The target was a LIM zinc-binding domain-containing protein from Rhabditomorpha, possibly just one domain of it.

Target sequence: MPPAEKCALCVKNVYRAEQFQCFGLLYHVNCFRCAECKQALRVEKANRSKTGELYCKVHFKLLEERQKRKMEEEENNNNCTIPAQIIIEP

Starting nanobody, numbered sequentially along the chain: EVQLVESGGGVVQPGGSLRLSCVASRITYDLALMAWYRQTPGNQRDWLATINFRSITEYADSVKGRFTVSRDNAKNTVYLQMNSLRPEDTALYYCRDYYRDYWGQGTLVTVSS

This is the structural model for those sequences.
Amino acid sequence: MPPAEKCALCVKNVYRAEQFQCFGLLYHVNCFRCAECKQALRVEKANRSKTGELYCKVHFKLLEERQKRKMEEEENNNNCTIPAQIIIEP
Amino acid sequence: EVQLVESGGGVVQPGGSLRLSCVASRITYDLALMAWYRQTPGNQRDWLATINFRSITEYADSVKGRFTVSRDNAKNTVYLQMNSLRPEDTALYYCRDYYRDYWGQGTLVTVSS
Repeated sequence: MPPAEKCALCVKNVYRAEQFQCFGLLYHVNCFRCAECKQALRVEKANRSKTGELYCKVHFKLLEERQKRKMEEEENNNNCTIPAQIIIEP
Repeated sequence: EVQLVESGGGVVQPGGSLRLSCVASRITYDLALMAWYRQTPGNQRDWLATINFRSITEYADSVKGRFTVSRDNAKNTVYLQMNSLRPEDTALYYCRDYYRDYWGQGTLVTVSS
């Protein structure tokens, strides 16, 4: 019997009959779910965020769109310049 | 290349406490599952505790109730708080990135009168 390995989500032992291998990690079948809607995931439809959470395609797209808007807002703030005639030297 | 560095070891009296740190550097990925082990001379490394990215933990029976693992993701650091230390806790303590099988060099803990 091979050594038991641990599930990335619940940290309990995963036996070979109950496991998915994805993203270089191991998971229980029942733990392999979207963090937002709790839908059970298949390996080909799972997405893993930078924080390590799993998402279905729908909620992963929503996460990416929120992050894209946040970066655009930061770029706009960083590109906000004071016109030359407003800059006042002390 | 990932580098794990343990620190915080030292000499304490029985009943004392220590807090160990494991800092991960040169990370291009998250620390999905981290673990603490210890080793005495002539023996295999013994598993002590595991913590995942959500801070969900599991402990060996020999340390349950006395040791607490925690993490600070902003600092890429995992901690082991060791309380009520006993002479049998004397060992070299290692952290491990579980799935990538990277190990630190260890930090020595000595519990003696």

All structures and binding effects described here were computed, and none was measured.

## Variant 1: A32Y

A32Y, in the binder's CDR1, left predicted affinity about where it was. The alanine had rested against target L25. The tyrosine lay along target R48, K50, T51 and G52 instead and hydrogen-bonded to the K50 backbone.

The pose shifted too. Binder L33 moved from target V11 to A8 and L25, binder E58 traded its salt bridge with target K6 for one with K12, and binder D30 lost its salt bridge with target R48. Gains and losses apparently cancelled, and the starting design remained the incumbent, the best design so far.

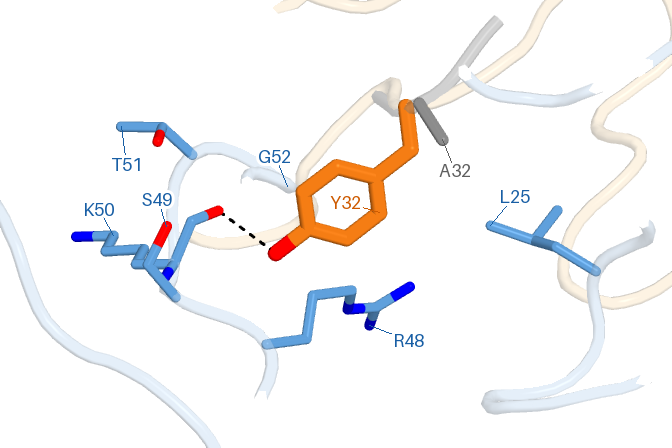
A32Y beside target L25, R48, K50, T51 and G52, with the old side chain in gray, the new one in orange and target residues in blue. Only one of the repeated predictions is pictured each time, with dashes for its possible hydrogen bonds; the discussion ignores those that don't recur across predictions.

## Variant 2: R54K

R54K, in CDR2, impaired predicted binding. The arginine had formed a salt bridge with target E53, whereas the lysine found no stable partner. Both are positive, so charge alone was evidently not enough. Arginine reaches farther and can offer a carboxylate paired hydrogen bonds, which may have mattered here. R54 stayed.

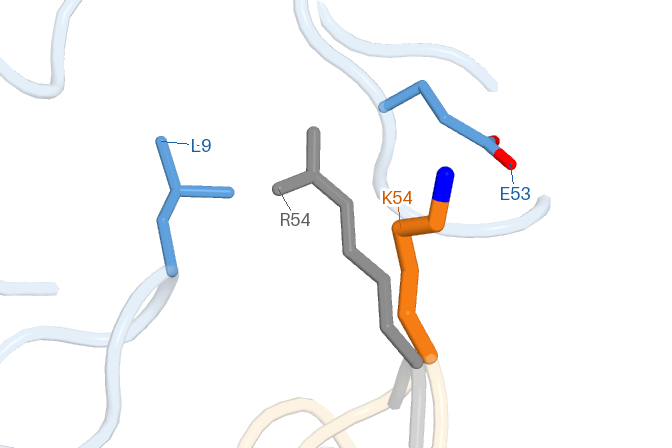
R54K with target L9 and E53.

## Variant 3: L33I

Against the incumbent, the CDR1 variant L33I lost on predicted affinity. Leucine had touched target V11, while isoleucine touched A8, and binder Y99 lost its hydrogen bond to the target's A8 backbone. Isoleucine is the same size as leucine but branches closer to the main chain, so this spot was probably sensitive to shape. The mutation was dropped.

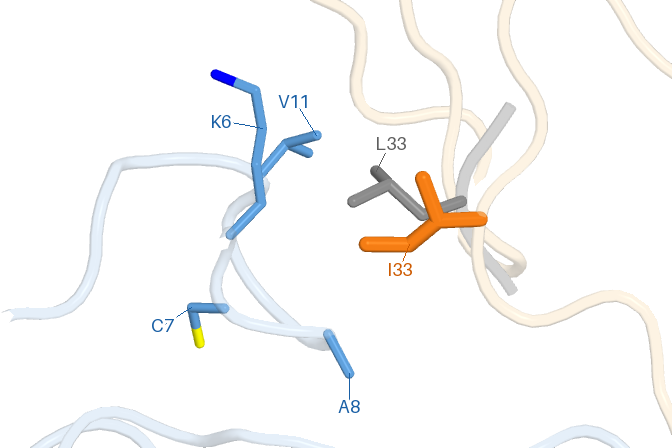
L33I with target K6, C7, A8 and V11.

## Variant 4: L33Y, F53K and T57N

According to the model, L33Y in CDR1 together with F53K and T57N in CDR2 sharply decreased binding. The variant could not be placed reliably on the target, so its contacts were unknown.

In the incumbent, L33 had met target V11, F53 had lain against target L9, G52 and E53, and T57 had only grazed V11. Enlarging the leucine or swapping the aromatic ring for a charged chain could each have spoiled the fit, but this variant could not separate the causes. None of the mutations was kept.

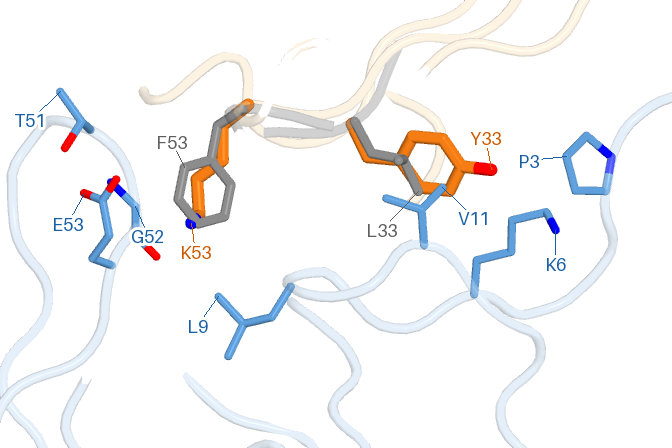
L33Y and F53K with target residues including L9, V11, G52 and E53.

## Variant 5: T28S, A32L and I56R

With T28S and A32L introduced in CDR1 and I56R in CDR2, predicted affinity rose. Position 28 had no lasting target contact before or after. L32 met target L25 as the alanine had, but with a larger hydrophobic side chain. Where I56 had touched target V11, R56 lay against both C10 and V11 and hydrogen-bonded to the C10 backbone. Arginine suits such a spot because its stem can pack while its tip donates hydrogen bonds.

Elsewhere, binder L33 moved from target V11 to A8 and L25, and binder E58 settled against V11. The salt bridges from binder D30 to target R48 and from E58 to target K6 disappeared. L32 and R56 were plausible contributors to the gain, but neither was tested alone. All three mutations were carried forward in the new incumbent.

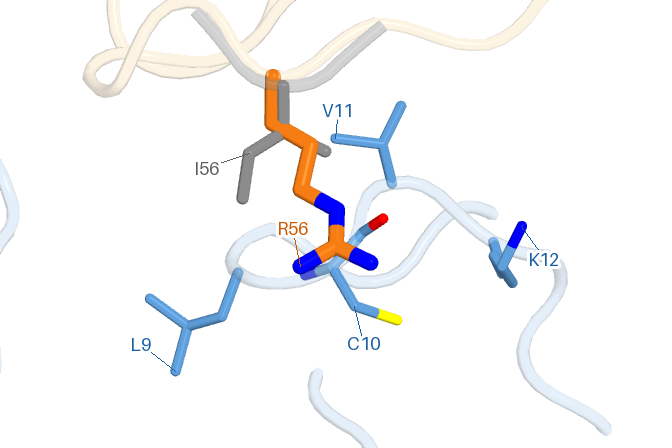
I56R with target L9, C10, V11 and K12.

## Variant 6: L32E, R96I and Y98S

L32E in CDR1, combined with R96I and Y98S in CDR3, greatly worsened predicted affinity. No dependable pose emerged. In the incumbent, L32 had packed against target L25, R96 against target P3 and Y98 against target K6. The mutations put a charge beside a leucine, removed an arginine and stripped away an aromatic ring, any of which might have been costly. The incumbent stood.

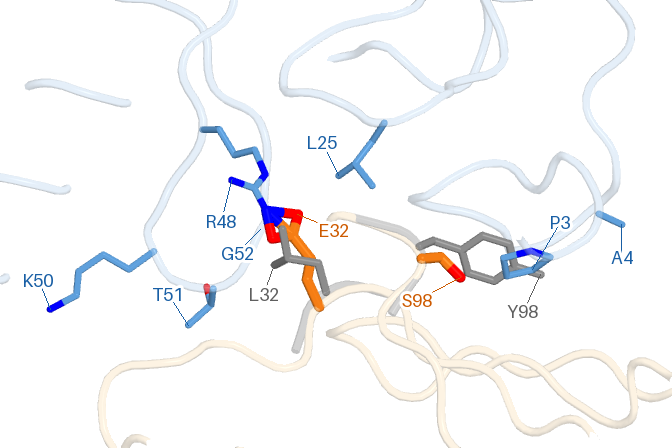
L32E and Y98S with target residues including P3, A4, L25 and R48.

## Variant 7: L33Y

L33Y on its own greatly weakened predicted affinity and left no trustworthy pose. The leucine had been sitting against target A8 and L25, a nonpolar spot that probably lacked room for a tyrosine ring. Together with L33I, this suggested a need for leucine's particular shape. It also meant that L33Y could have been enough to sink variant 4, although the background differed. L33 was retained.

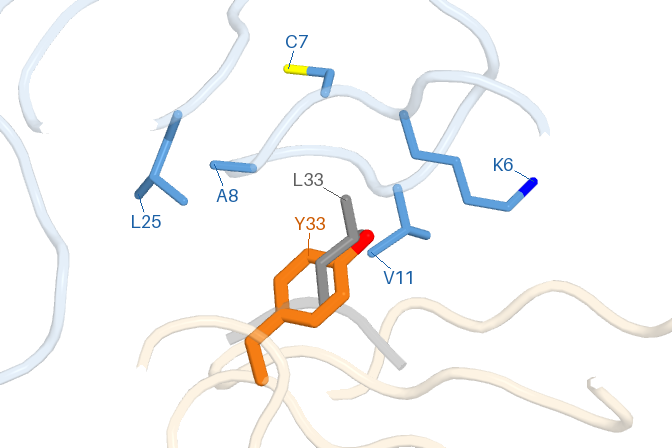
L33Y with target K6, C7, A8, V11 and L25.

## Variant 8: T57I

The binder was changed by T57I in CDR2, with essentially no net effect on predicted binding. Threonine had only brushed target V11, and isoleucine made no persistent contact, although neighboring binder E58 gained packing against target K12. The extra hydrophobicity apparently had nothing to be buried against. The incumbent kept T57.

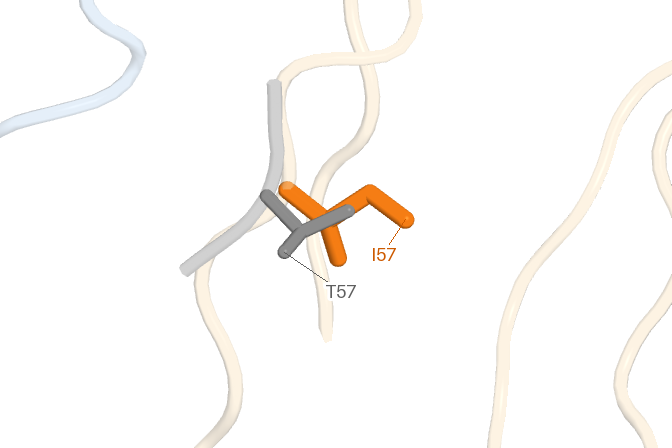
T57I, with no target residue close enough to be drawn.

## Variant 9: Y29M

Against the incumbent, the CDR1 variant Y29M lost heavily on predicted affinity. Neither side chain held a contact with the target, and the only change elsewhere was that binder Y98 began to touch target A4. The contacts therefore did not explain the loss. The tyrosine may have supported the shape of CDR1, but that was only a guess. Y29 stayed.

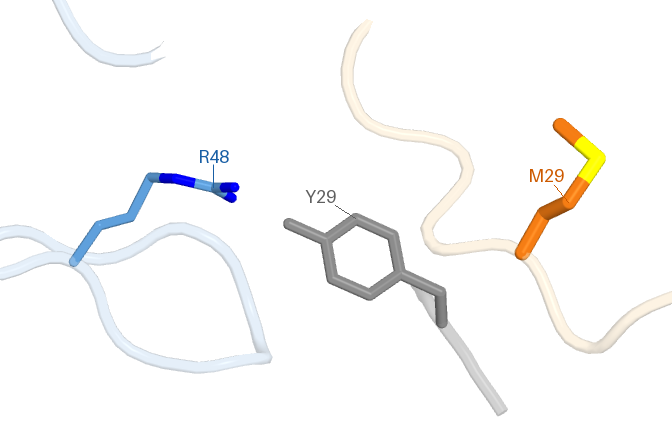
Y29M with target R48.

## Variant 10: D30R, F53L and R96N

In the model, D30R, F53L and R96N, one in each CDR, together decreased binding by a wide margin. The complex could not be modelled with confidence. Beforehand, D30 had only skimmed target K50, F53 had covered target L9, T51, G52 and E53, and R96 had rested on target P3. Losing the broad ring or the long arginine could have removed useful packing, but no single mutation could be blamed. The set was discarded.

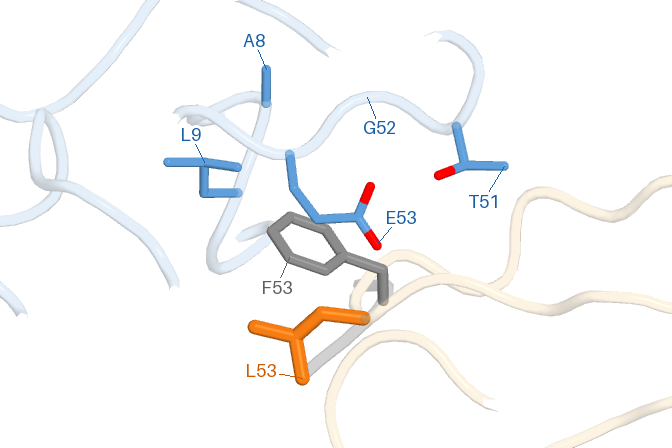
F53L with target A8, L9, T51, G52 and E53.

## Variant 11: Y98E

With Y98E introduced in CDR3, predicted affinity fell steeply. The tyrosine had packed against target K6, and the glutamate variant had no reliable pose. An acid beside a lysine looks attractive, but much of a lysine side chain is hydrocarbon, which an aromatic ring can cover far better than a glutamate can. That packing was probably what counted, and Y98 was kept.

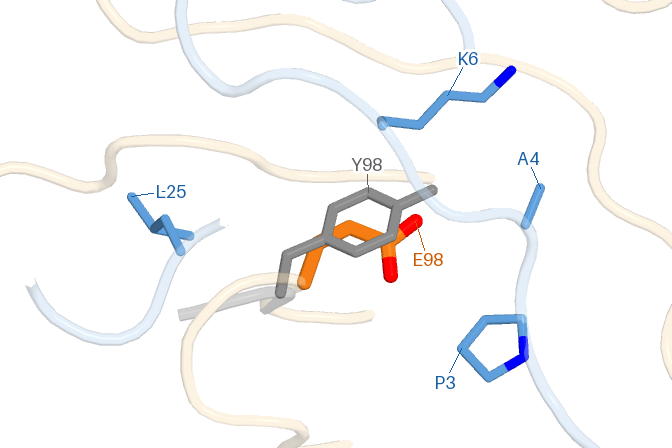
Y98E laid onto the earlier design's pose, with target P3, A4, K6 and L25.

## Variant 12: Y99E

Y99E, at the next position in CDR3, improved predicted affinity. The tyrosine had lain against target F23, G24 and L25. Glutamate gave up F23, kept G24 and L25, and formed a salt bridge with target R48, which had lost its pairing with binder D30 in variant 5. Binder L32 also gained packing on target R48 and G52, as did framework residue W47 on target P3.

The same substitution thus had opposite effects at adjacent positions, most likely because glutamate at 99 could reach a charged partner while preserving much of the packing. This variant became the incumbent.

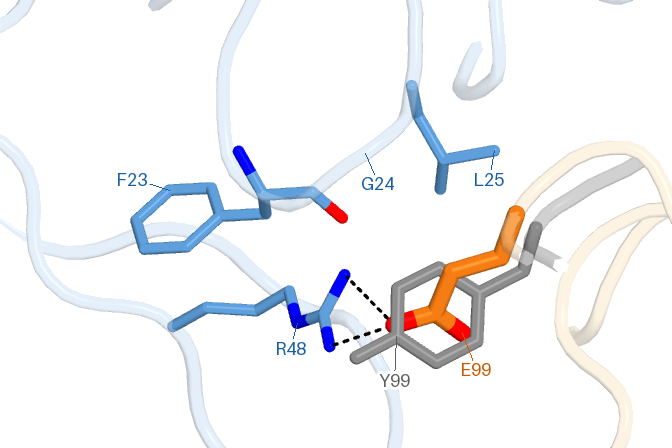
Y99E with target F23, G24, L25 and R48.

## Variant 13: Y98E with E99 in place

Y98E, now on the new incumbent, weakened predicted affinity, though less drastically than before. This time there was a pose to inspect. E98 lost the tyrosine's packing on target K6 and formed no steady salt bridge in return. Binder T50 also came off K6, and binder R96 lost a salt bridge with target E5. New packing of binder R54 against target L9 evidently did not compensate. This supported the idea that K6 was better served by a ring, and Y98 stayed.

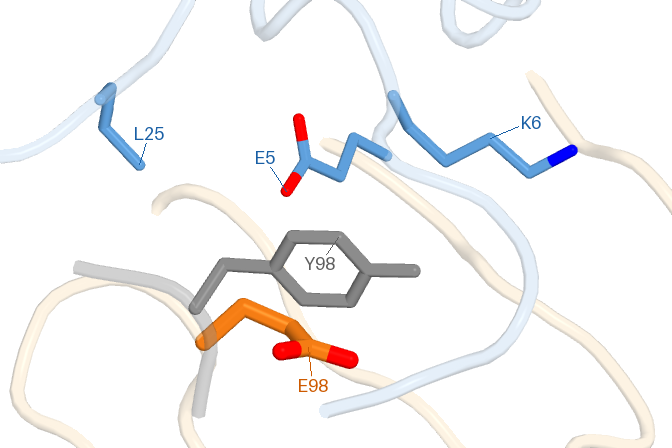
Y98E with target E5, K6 and L25.

## Variant 14: F53I

The binder was changed by F53I in CDR2, and predicted binding suffered. Phenylalanine had spanned target L9, T51, G52 and E53, whereas isoleucine reached only T51. Binder W47 also lost touch with target P3. A flat ring can lie close over a glycine and still reach its neighbors, which a shorter, branched side chain probably could not do. F53 was retained.

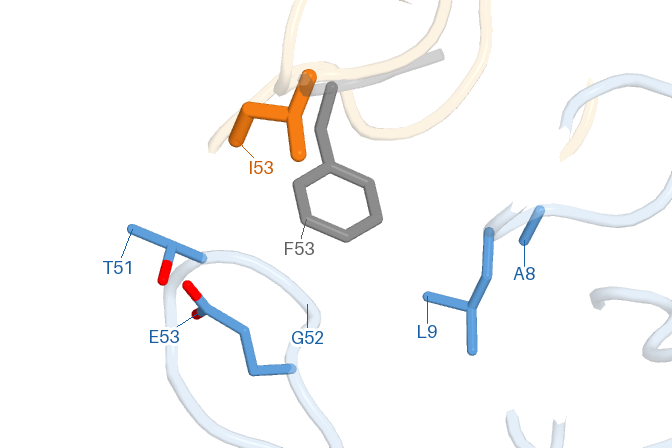
F53I with target A8, L9, T51, G52 and E53.

## Variant 15: D30E, L33R and R54Y

Against the incumbent, the variant combining D30E and L33R in CDR1 with R54Y in CDR2 lost badly on predicted affinity. It yielded no credible pose. D30 had made only glancing contact with target K50 and T51, but L33 had packed against target A8 and L25, and R54 had paired with target E53. A charge in the nonpolar spot and the loss of that salt bridge were both likely liabilities, in line with earlier single mutations, though neither was isolated here. The incumbent was unchanged.

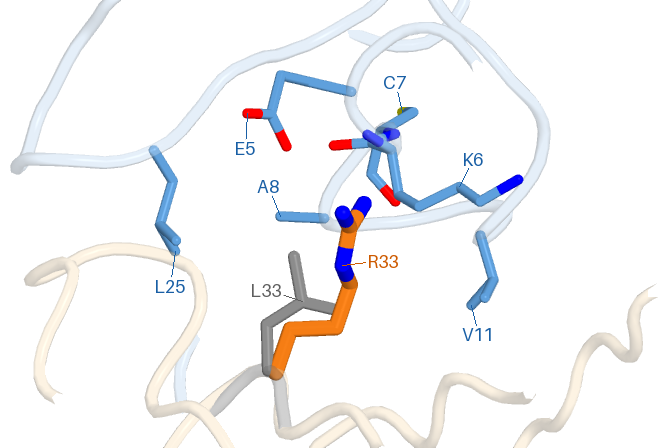
L33R laid onto the earlier design's pose, with target residues including K6, A8, V11 and L25.

## Variant 16: D30R

According to the model, D30R alone in CDR1 increased binding. The aspartate had hardly reached target K50 and T51, while the longer arginine packed against T51. No new salt bridge appeared, so reach was a likelier explanation than charge. This also suggested that the trouble in variant 10 came from F53L, R96N or the combination, although that background lacked E99. D30R was kept.

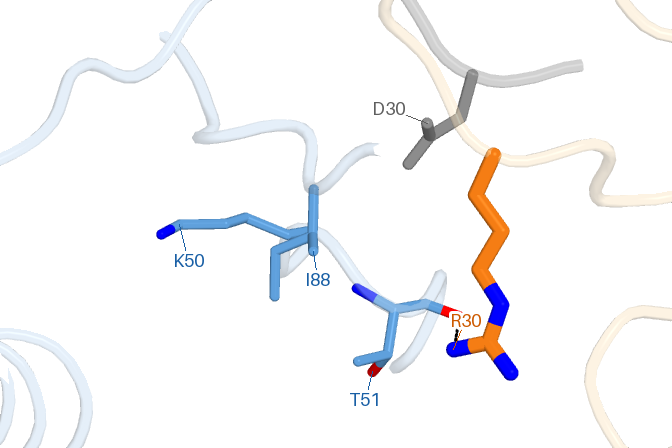
D30R with target K50, T51 and I88.

## The resulting design and what the predictions favored

Variant 16 was the best design overall, carrying T28S, D30R, A32L, I56R and Y99E. Its interface was modelled with confidence, and it was predicted to bind far better than the starting nanobody.

Final sequence: EVQLVESGGGVVQPGGSLRLSCVASRISYRLLLMAWYRQTPGNQRDWLATINFRSRTEYADSVKGRFTVSRDNAKNTVYLQMNSLRPEDTALYYCRDYERDYWGQGTLVTVSS

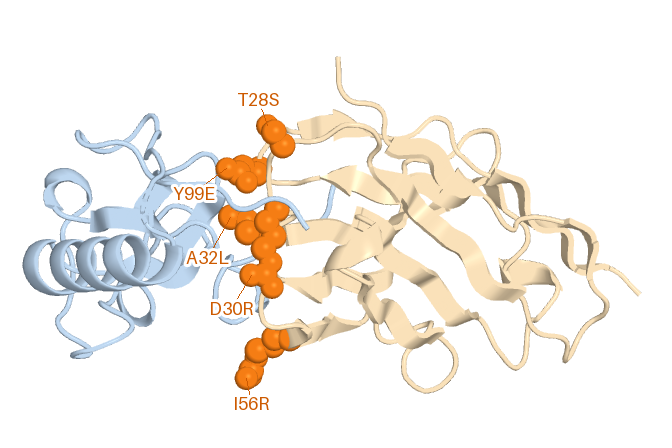
The whole final complex, with the target in pale blue, the binder in pale orange and the side chains that differ from the start as orange spheres.

The predictions favored closely fitted nonpolar side chains at the heart of the interface: leucine at binder position 33 against target A8 and L25, phenylalanine at 53 across target L9, G52 and E53, and tyrosine at 98 along target K6. Among charged residues, they favored arginine at 54 for target E53, glutamate at 99 for target R48, and a long arginine at 30 to reach target T51. Leucine at 32 by target L25 and arginine at 56 by target C10 and V11 were favored only as part of a group.

Other contacts were modelled but never probed individually. Binder N52 hydrogen-bonded to the target's A8 and L9 backbone, E58 paired with target K12, and R96 paired with target E5. Binder T50 lay against target K6 and V11, while framework residues Y37, Q44 and W47 met the target's N-terminal stretch. One possible weak point was the positive charge of R56 close to target K12.

The predictions argued against bulk or early branching at binder position 33, isoleucine at 53, lysine at 54, glutamate at 98 and, despite the lack of a direct contact, methionine at 29. Extra hydrophobicity at 57 brought no predicted benefit. In general, they favored adding a charge only where it could reach a partner or pack usefully, without giving up a well-fitted nonpolar contact.